# Side-chain swaps in a nanobody against acylphosphatase

The target was an acylphosphatase from Verrucomicrobiota, possibly one domain of the protein.

Target sequence: MKAVQVFYEGRVQGVGFRYSVRQIAKGFNVTGWVRNLADGRVELQVSGEAEEVSAFLEGIRQSDLGSLIKKESENALATPPDSRCATGGGFGRDQSARQQ

Starting nanobody, numbered sequentially along the chain: QVQLQESGGGVVGPGGSLRLACAFSGRTSNIQSIAWFRQTPGEERDFVAAIAWSDGSTSYGDFVEGRFTITRDNAKNTVNLQMNFLKPEDTADYYCAAFLRPSRIRFSLYWGQGTQVTVSS

Folding the sequences together gives this model.
């Protein structure tokens, strides 16, 4: 299991970035959430098997979103994110199953 | 690539209904989902509704509160948004977006041009 926090800077707000990250996440076995920050950044917190988390983050960079990102900063998390705590920004198969 | 064209916007009184359509064409084989967003001046685009291609499942933004229904019409290559019980706060430009996944790590997002919905008394 790997849990990371990532901050994105660039033209990342007001362009469907958060929803796109959630759609990209559906191709990977990962759980987390994404939100806009008041300073114009986007914050992603994500957990899963290390290879799935790494592939997900690379998927974001290789997507159409990648050209919007000017800076990406990654930090390790001690505790995996709970996708239920993110208003509208959560993703993960466990969240979907539990809410149905 | 995928092309999207919205239609069905207009002016309606509070409590009224509108039906938006998103016509999609082009390379549609890799569509993962089609969604509706809305935007008021000076704000971000807010998620309204989405329909997944894999199983037809739907999702809605919290503000929808059961008033809108998203459906897919395979015969017409459209995704429709039925909007009932409209309120003045629903006034916005409505955009459809297509989310394509040609491979596990490749993802593309295409936007329509938008259609205006105005709810006024």
């Amino acid at each position: 299991m790997k849990a990371v926090q990532v901050f994105y800077e660039g033209r990342v707000q007001g362009v469907g970035f958060r929803y796109s990250v959630r759609q990209i996440a559906k191709g990977f076995n990962v759980t987390g959430w994404v939100r806009n920050l008041a300073d114009g950044r986007v914050e992603l917190q994500v957990s899963g098997e290390a290879e799935e988390v790494s592939a997900f983050l690379e998927g974001i960079r290789q997507s159409d979103l990648g050209s919007l990102i000017k800076k990406e900063s990654e930090n390790a998390l001690a505790t995996p994110p709970d996708s239920r705590c993110a208003t509208g920004g959560g993703f993960g198969r466990d969240q979907s199953a539990r809410q149905q | 690539q995928v092309q999207l064209q919205e239609s069905g916007g207009g002016v309606v009184g509070p409590g009224g209904s509108l039906r938006l359509a998103c016509a999609f064409s082009g390379r549609t084989s890799n569509i993962q989902s089609i969604a509706w967003f809305r935007q008021t001046p000076g704000e971000e685009r807010d998620f309204v509704a989405a329909i997944a291609w894999s199983d037809g499942s739907t999702s809605y933004g919290d503000f929808v509160e059961g008033r809108f229904t998203i459906t897919r019409d395979n015969a017409k290559n459209t995704v429709n948004l039925q909007m009932n019980f409209l309120k003045p706060e629903d006034t916005a430009d409505y955009y459809c977006a297509a989310f394509l996944r040609p491979s596990r790590i490749r993802f593309s997002l295409y936007w329509g041009q938008g259609t205006q919905v105005t709810v006024s008394s």

All structures and binding outcomes described here came from computation, and none was measured.

## The loops facing target Q23 and F28

Benchmarked against the starting design, the Q32->W + R101->K variant ranked far lower for predicted binding. In the binder, Q32 of CDR1 had hydrogen-bonded to the backbone of target Q23, while R101 of CDR3 had bonded to the backbone of Q23 and I24 and rested against I24. The variant could not be placed reliably on the target. Tryptophan is bulky and lysine lacks arginine's broad hydrogen-bonding head, so either swap might have been responsible. The starting design remained the baseline.

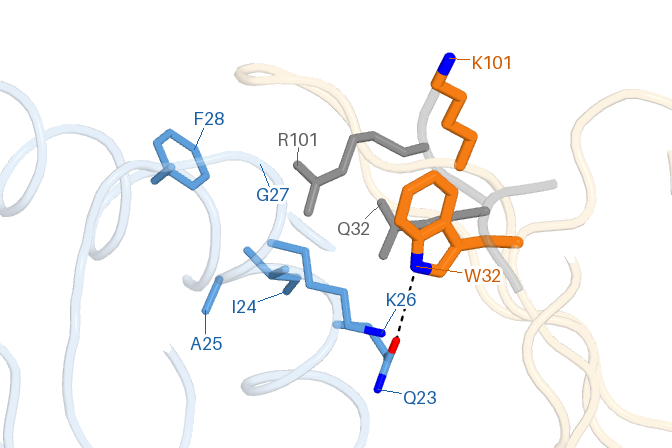
Q32->W + R101->K near target Q23 and I24, with old side chains gray, new ones orange and target residues blue. The close-ups each come from a single predicted structure, whose polar contacts are dashed; only those that persist from model to model count as bonds in the text.

The I105->T variant's predicted affinity increased, and it became the baseline. This CDR3 position lay against target F28 with either side chain. Binder F99 gained contact with target I24 and binder F107 with target G59, while framework F47 lost target Y19. The smaller threonine may have let the loop settle differently, although the contacts offered no clear explanation.

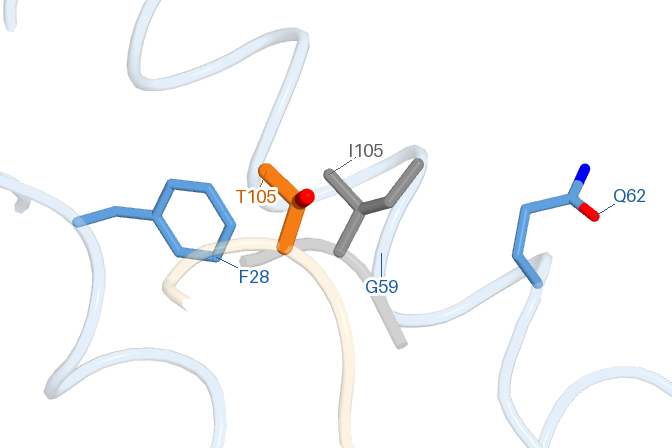
I105->T beside target F28, G59 and Q62.

W53->M + P102->Y, in CDR2 and CDR3 respectively, was expected to raise affinity, and both swaps were carried forward. Neither position held a lasting contact with the target before or after. Elsewhere, the backbone of binder S33 gained a hydrogen bond to target Y19 and binder F47 returned to that ring, while binder E44 lost a bond to target G14. The benefit was presumably indirect, perhaps through loop shape.

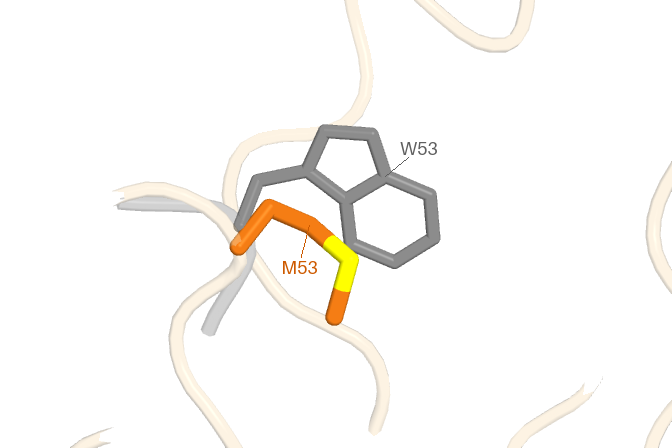
W53->M, with no target residue close enough to be drawn.

Against this baseline, R104->K + F107->P in CDR3 ranked far lower for predicted binding and was discarded. R104 had bonded to the backbone of target G27, lain against F28 and formed a salt bridge with E52. Binder F107 had covered target I24 and S63. No dependable binding arrangement emerged for the variant. Lysine preserves the charge, whereas proline removes an aromatic surface and constrains the backbone, making it a plausible but unproven cause.

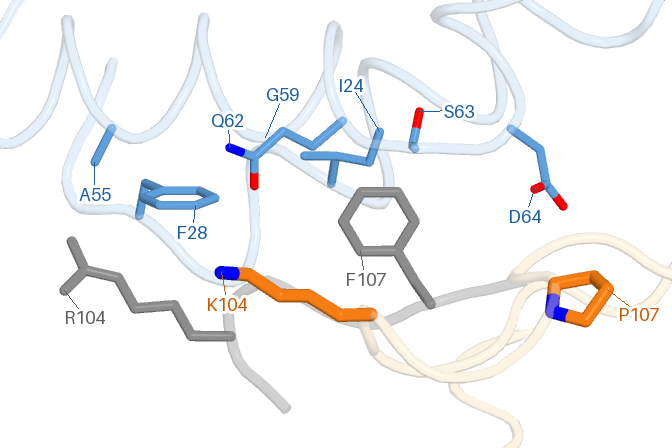
R104->K + F107->P laid onto the earlier design's pose, near target I24, F28 and S63.

## The helix face around target Y19

The F99->W + T105->L variant's predicted affinity fell sharply, so the baseline stood. In CDR3, tryptophan met the same target residues as phenylalanine (Y19, S20, Q23 and I24), and leucine pressed against F28, which threonine had only grazed. However, binder Q32 lost its hydrogen bonds to target Q23, and binder R101 lost its packing against I24. The extra bulk may have displaced these neighbors.

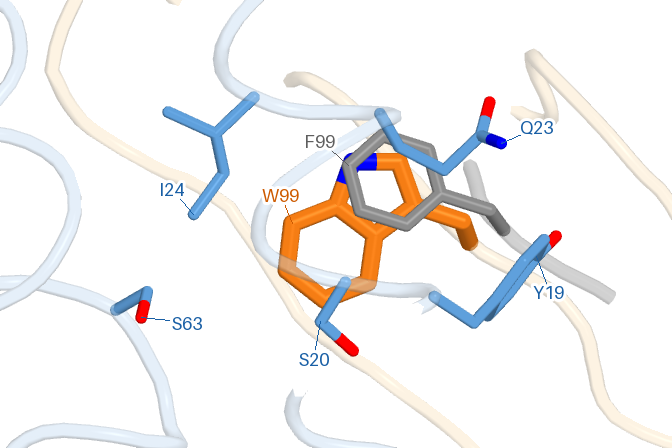
F99->W against target Y19, S20, Q23 and I24.

Q32->E + S33->D in CDR1 was expected to lower affinity greatly and was not kept. Glutamate still bonded to target Q23 but lost the bond to its backbone, as suits a side chain that can accept hydrogen bonds but not donate them. Aspartate bonded to target Y19 and Q23, though the backbone bond from position 33 to Y19 disappeared, and binder R101 let go of target I24. Adjacent negative charges were probably costly against this uncharged patch.

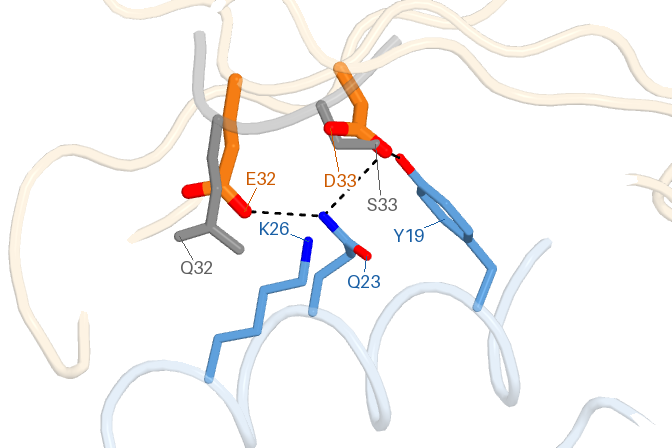
Q32->E + S33->D near target Y19, Q23 and K26.

## The edges of CDR2 and CDR3

Compared with the baseline, S59->N + R104->N ranked about equally for predicted binding and was not adopted. Binder position 59, in CDR2, only brushed target R22 and Q100 in either form. N104 stayed against target F28 but gave up arginine's bond to G27 and its salt bridge with E52. Those polar contacts therefore appeared dispensable, perhaps because water competes well for such partners.

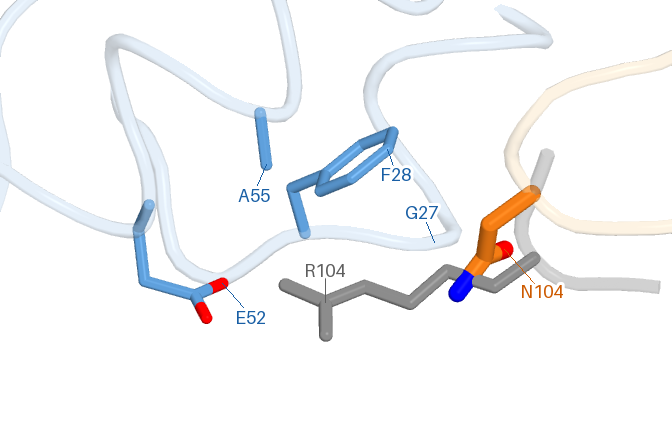
R104->N near target G27, F28 and E52.

The Y102->L + T105->I variant's predicted affinity was roughly maintained, leaving the baseline in place. Binder position 102 still had no stable partner, and isoleucine only skimmed target F28, G59 and Q62. Restoring isoleucine cost nothing evident here, suggesting that threonine's earlier advantage depended on its surroundings.

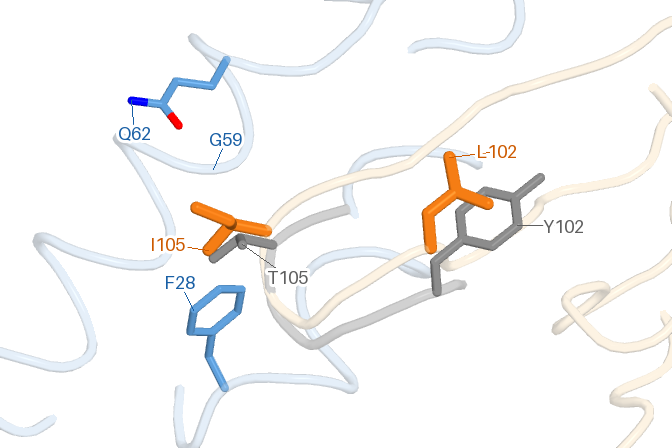
Y102->L + T105->I, with target F28, G59 and Q62.

G56->D in CDR2 was expected to leave affinity essentially intact and was not carried forward. Neither residue made a persistent contact with the target, so the added charge apparently had nothing to pair with or repel.

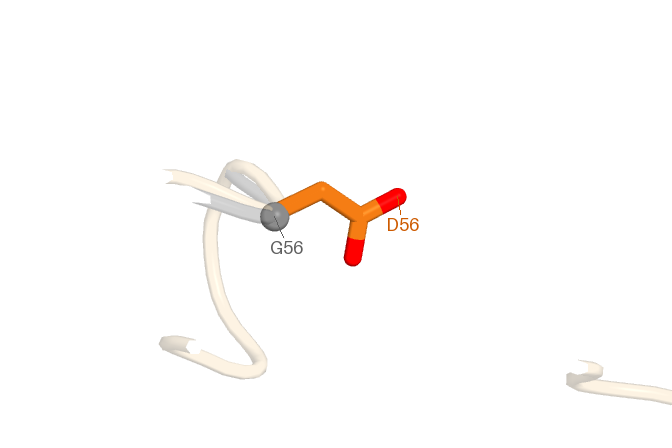
G56->D, with no target residue near enough to appear.

## The surfaces facing target S20 and F28

Set against the baseline, F99->I + T105->D ranked lower for predicted binding and was dropped. Isoleucine kept target Y19, S20 and Q23 but no longer reached I24. Aspartate made only glancing contact with target F28 and G59, neither of which offers a countercharge. Reduced packing or the unpaired charge could have accounted for the loss.

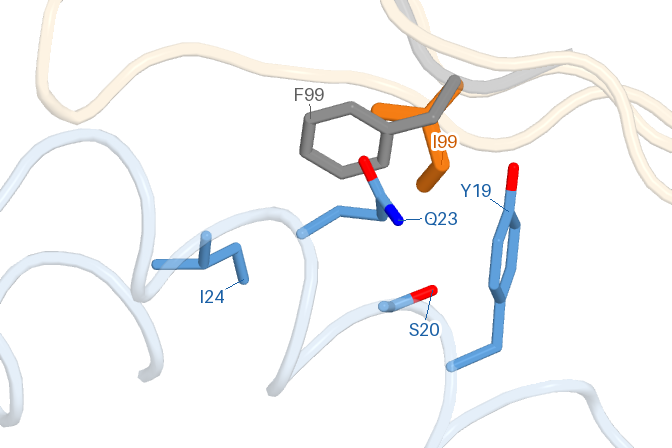
F99->I facing target Y19, S20, Q23 and I24.

The A35->Y + F99->S variant's predicted affinity increased, making it the new baseline. In CDR1, Y35 kept alanine's contact with target Y19 and added a hydrogen bond to S20, while S99 gave up phenylalanine's contacts with that helix. The binder shifted, bringing framework E44 and R45 to target R11 and forming a backbone-to-backbone bond between binder F47 and target G14. Serine may have made room for tyrosine, but neither swap was tested alone.

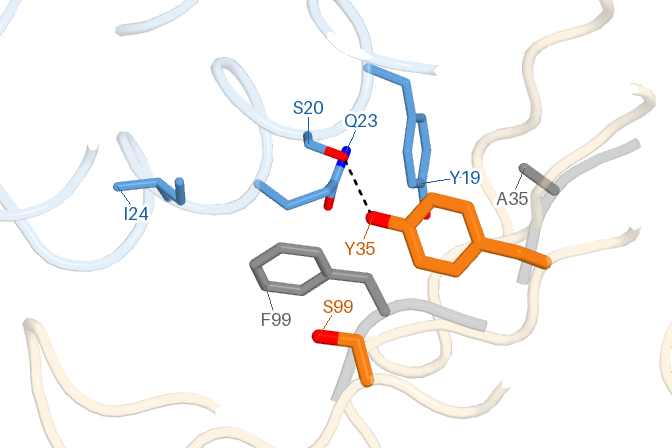
A35->Y + F99->S beside target Y19, S20, Q23 and I24.

I51->F + R104->V was expected to lower affinity and was rejected. In CDR2, the backbone bond from position 51 to target Y19 dwindled to a light touch, and V104 lost arginine's contacts with target G27, F28 and E52. The binder moved, breaking the bonds from its R101 to the target backbone and the salt bridge from its D62 to target R18. Since asparagine had been tolerated at 104, the lost F28 contact or the bulkier residue at 51 seemed likelier causes than the missing charge.

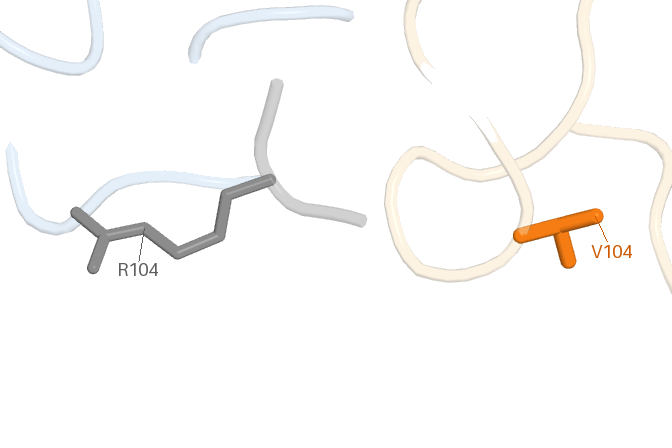
R104->V with the old binder laid onto the new pose and no target residue close enough to be drawn.

Benchmarked against the baseline, Y35->R ranked lower for predicted binding, so tyrosine stayed. Arginine likewise lay against target Y19 and bonded to S20, but binder S33 and I51 lost their bonds to Y19. This single swap suggested that a rigid, neutral ring suited the site better than a flexible, charged chain, even with the same partners.

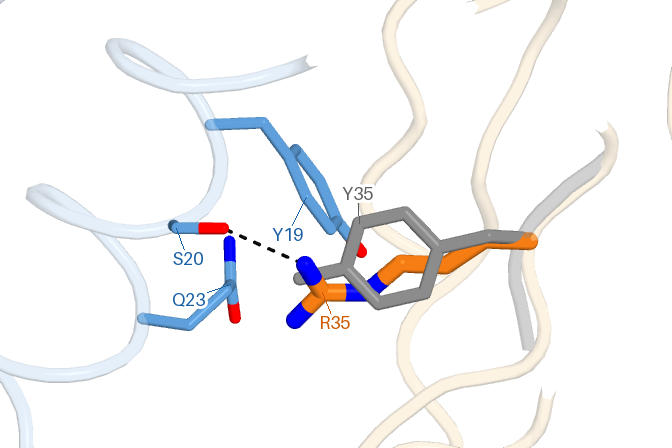
Y35->R beside target Y19, S20 and Q23.

## CDR2 and the flanks of the helix

The T58->E + S59->G variant's predicted affinity increased, and both CDR2 swaps entered the baseline. E58 came just within reach of target Y19, and binder G59 only grazed the ring that serine had packed against. Neighboring binder S57 gained a backbone bond to Y19 and a bond to target K26, while binder I51 lost its bond to Y19. Glycine's flexibility may have repositioned the loop, although glutamate could also have helped near the target's basic residues.

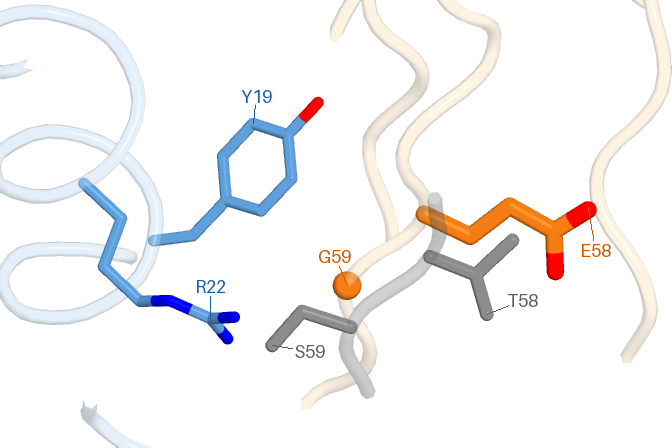
T58->E + S59->G near target Y19 and R22.

S57->D was expected to leave affinity about the same, and serine was retained. Aspartate kept the backbone bond to target Y19, formed salt bridges with R22 and K26, and bonded to Q23. Meanwhile, binder E44 lost its salt bridge with target R11, and binder F107 left target S63. Those losses, or the cost of stripping water from the charges, may have offset the new pairs.

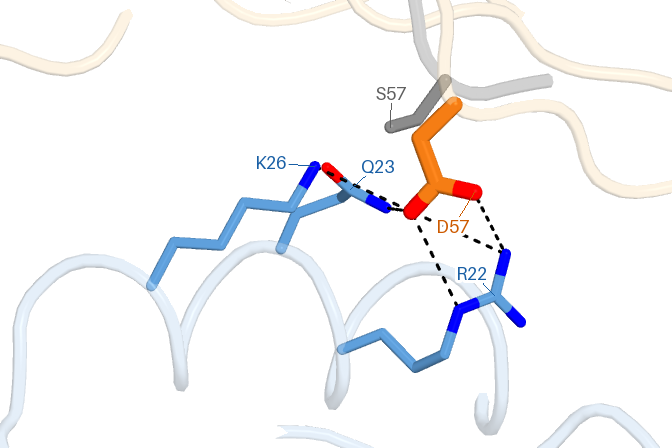
S57->D among target R22, Q23 and K26.

Relative to the baseline, D55->V + S99->R ranked lower for predicted binding and was set aside. Valine removed the salt bridge from CDR2 to target K26. Arginine reached target S20 and paired with D64, which serine had scarcely approached, but binder R101 lost its hold on target Q23 and I24. The new charge pair evidently did not compensate for what was lost.

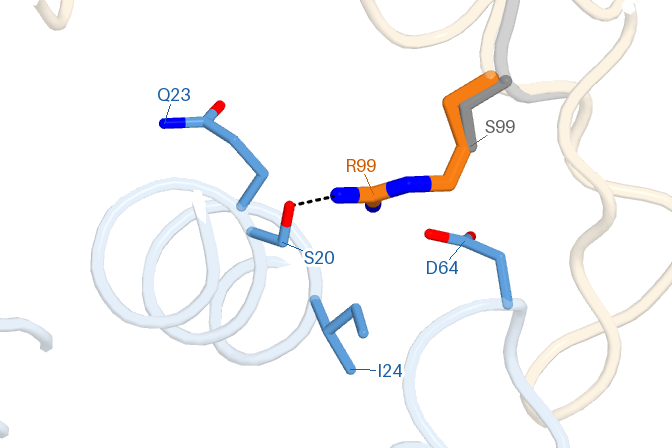
S99->R near target S20, Q23, I24 and D64.

## What the target favored

The best design carried A35->Y + W53->M + T58->E + S59->G + F99->S + P102->Y + I105->T. It ranked far above the start for predicted binding, with a confidently modelled interface.

Final sequence: QVQLQESGGGVVGPGGSLRLACAFSGRTSNIQSIYWFRQTPGEERDFVAAIAMSDGSEGYGDFVEGRFTITRDNAKNTVNLQMNFLKPEDTADYYCAASLRYSRTRFSLYWGQGTQVTVSS

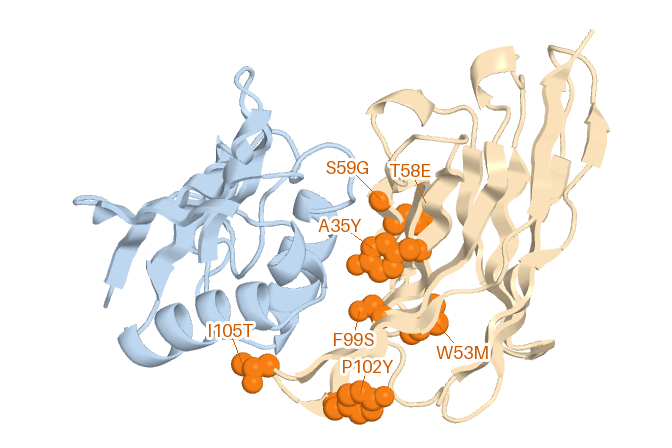
The final complex, with the target pale blue, the binder pale orange and side chains that differ from the start as orange spheres.

The predictions favored a binder built around the target helix bearing Y19, S20, Q23 and I24. Tyrosine at binder position 35, paired with a small residue at 99, covered Y19 and bonded to S20. Binder R101 gripped the backbone of Q23 and I24, neutral Q32 lay against Q23, and aromatic F107 covered I24 and S63. Glycine at binder 59, with glutamate at 58, let in no bulky group beside Y19, where the CDR2 backbone formed hydrogen bonds.

Around this center, acidic binder residues met basic target residues: E44 with R11, D55 with K26 and D62 with R18. Framework F47 rested on the target's G14 to G16 loop. Binder position 104 appeared to need contact with F28 more than a positive charge, and small T105 sufficed beside it.

The predictions disfavored arginine at binder position 35. They also disfavored, though only in paired swaps, acids at 32 and 33, larger residues at 99, proline at 107 and changes that broke the backbone bonds made by R101. Extra salt bridges brought no predicted gain when established contacts were lost elsewhere.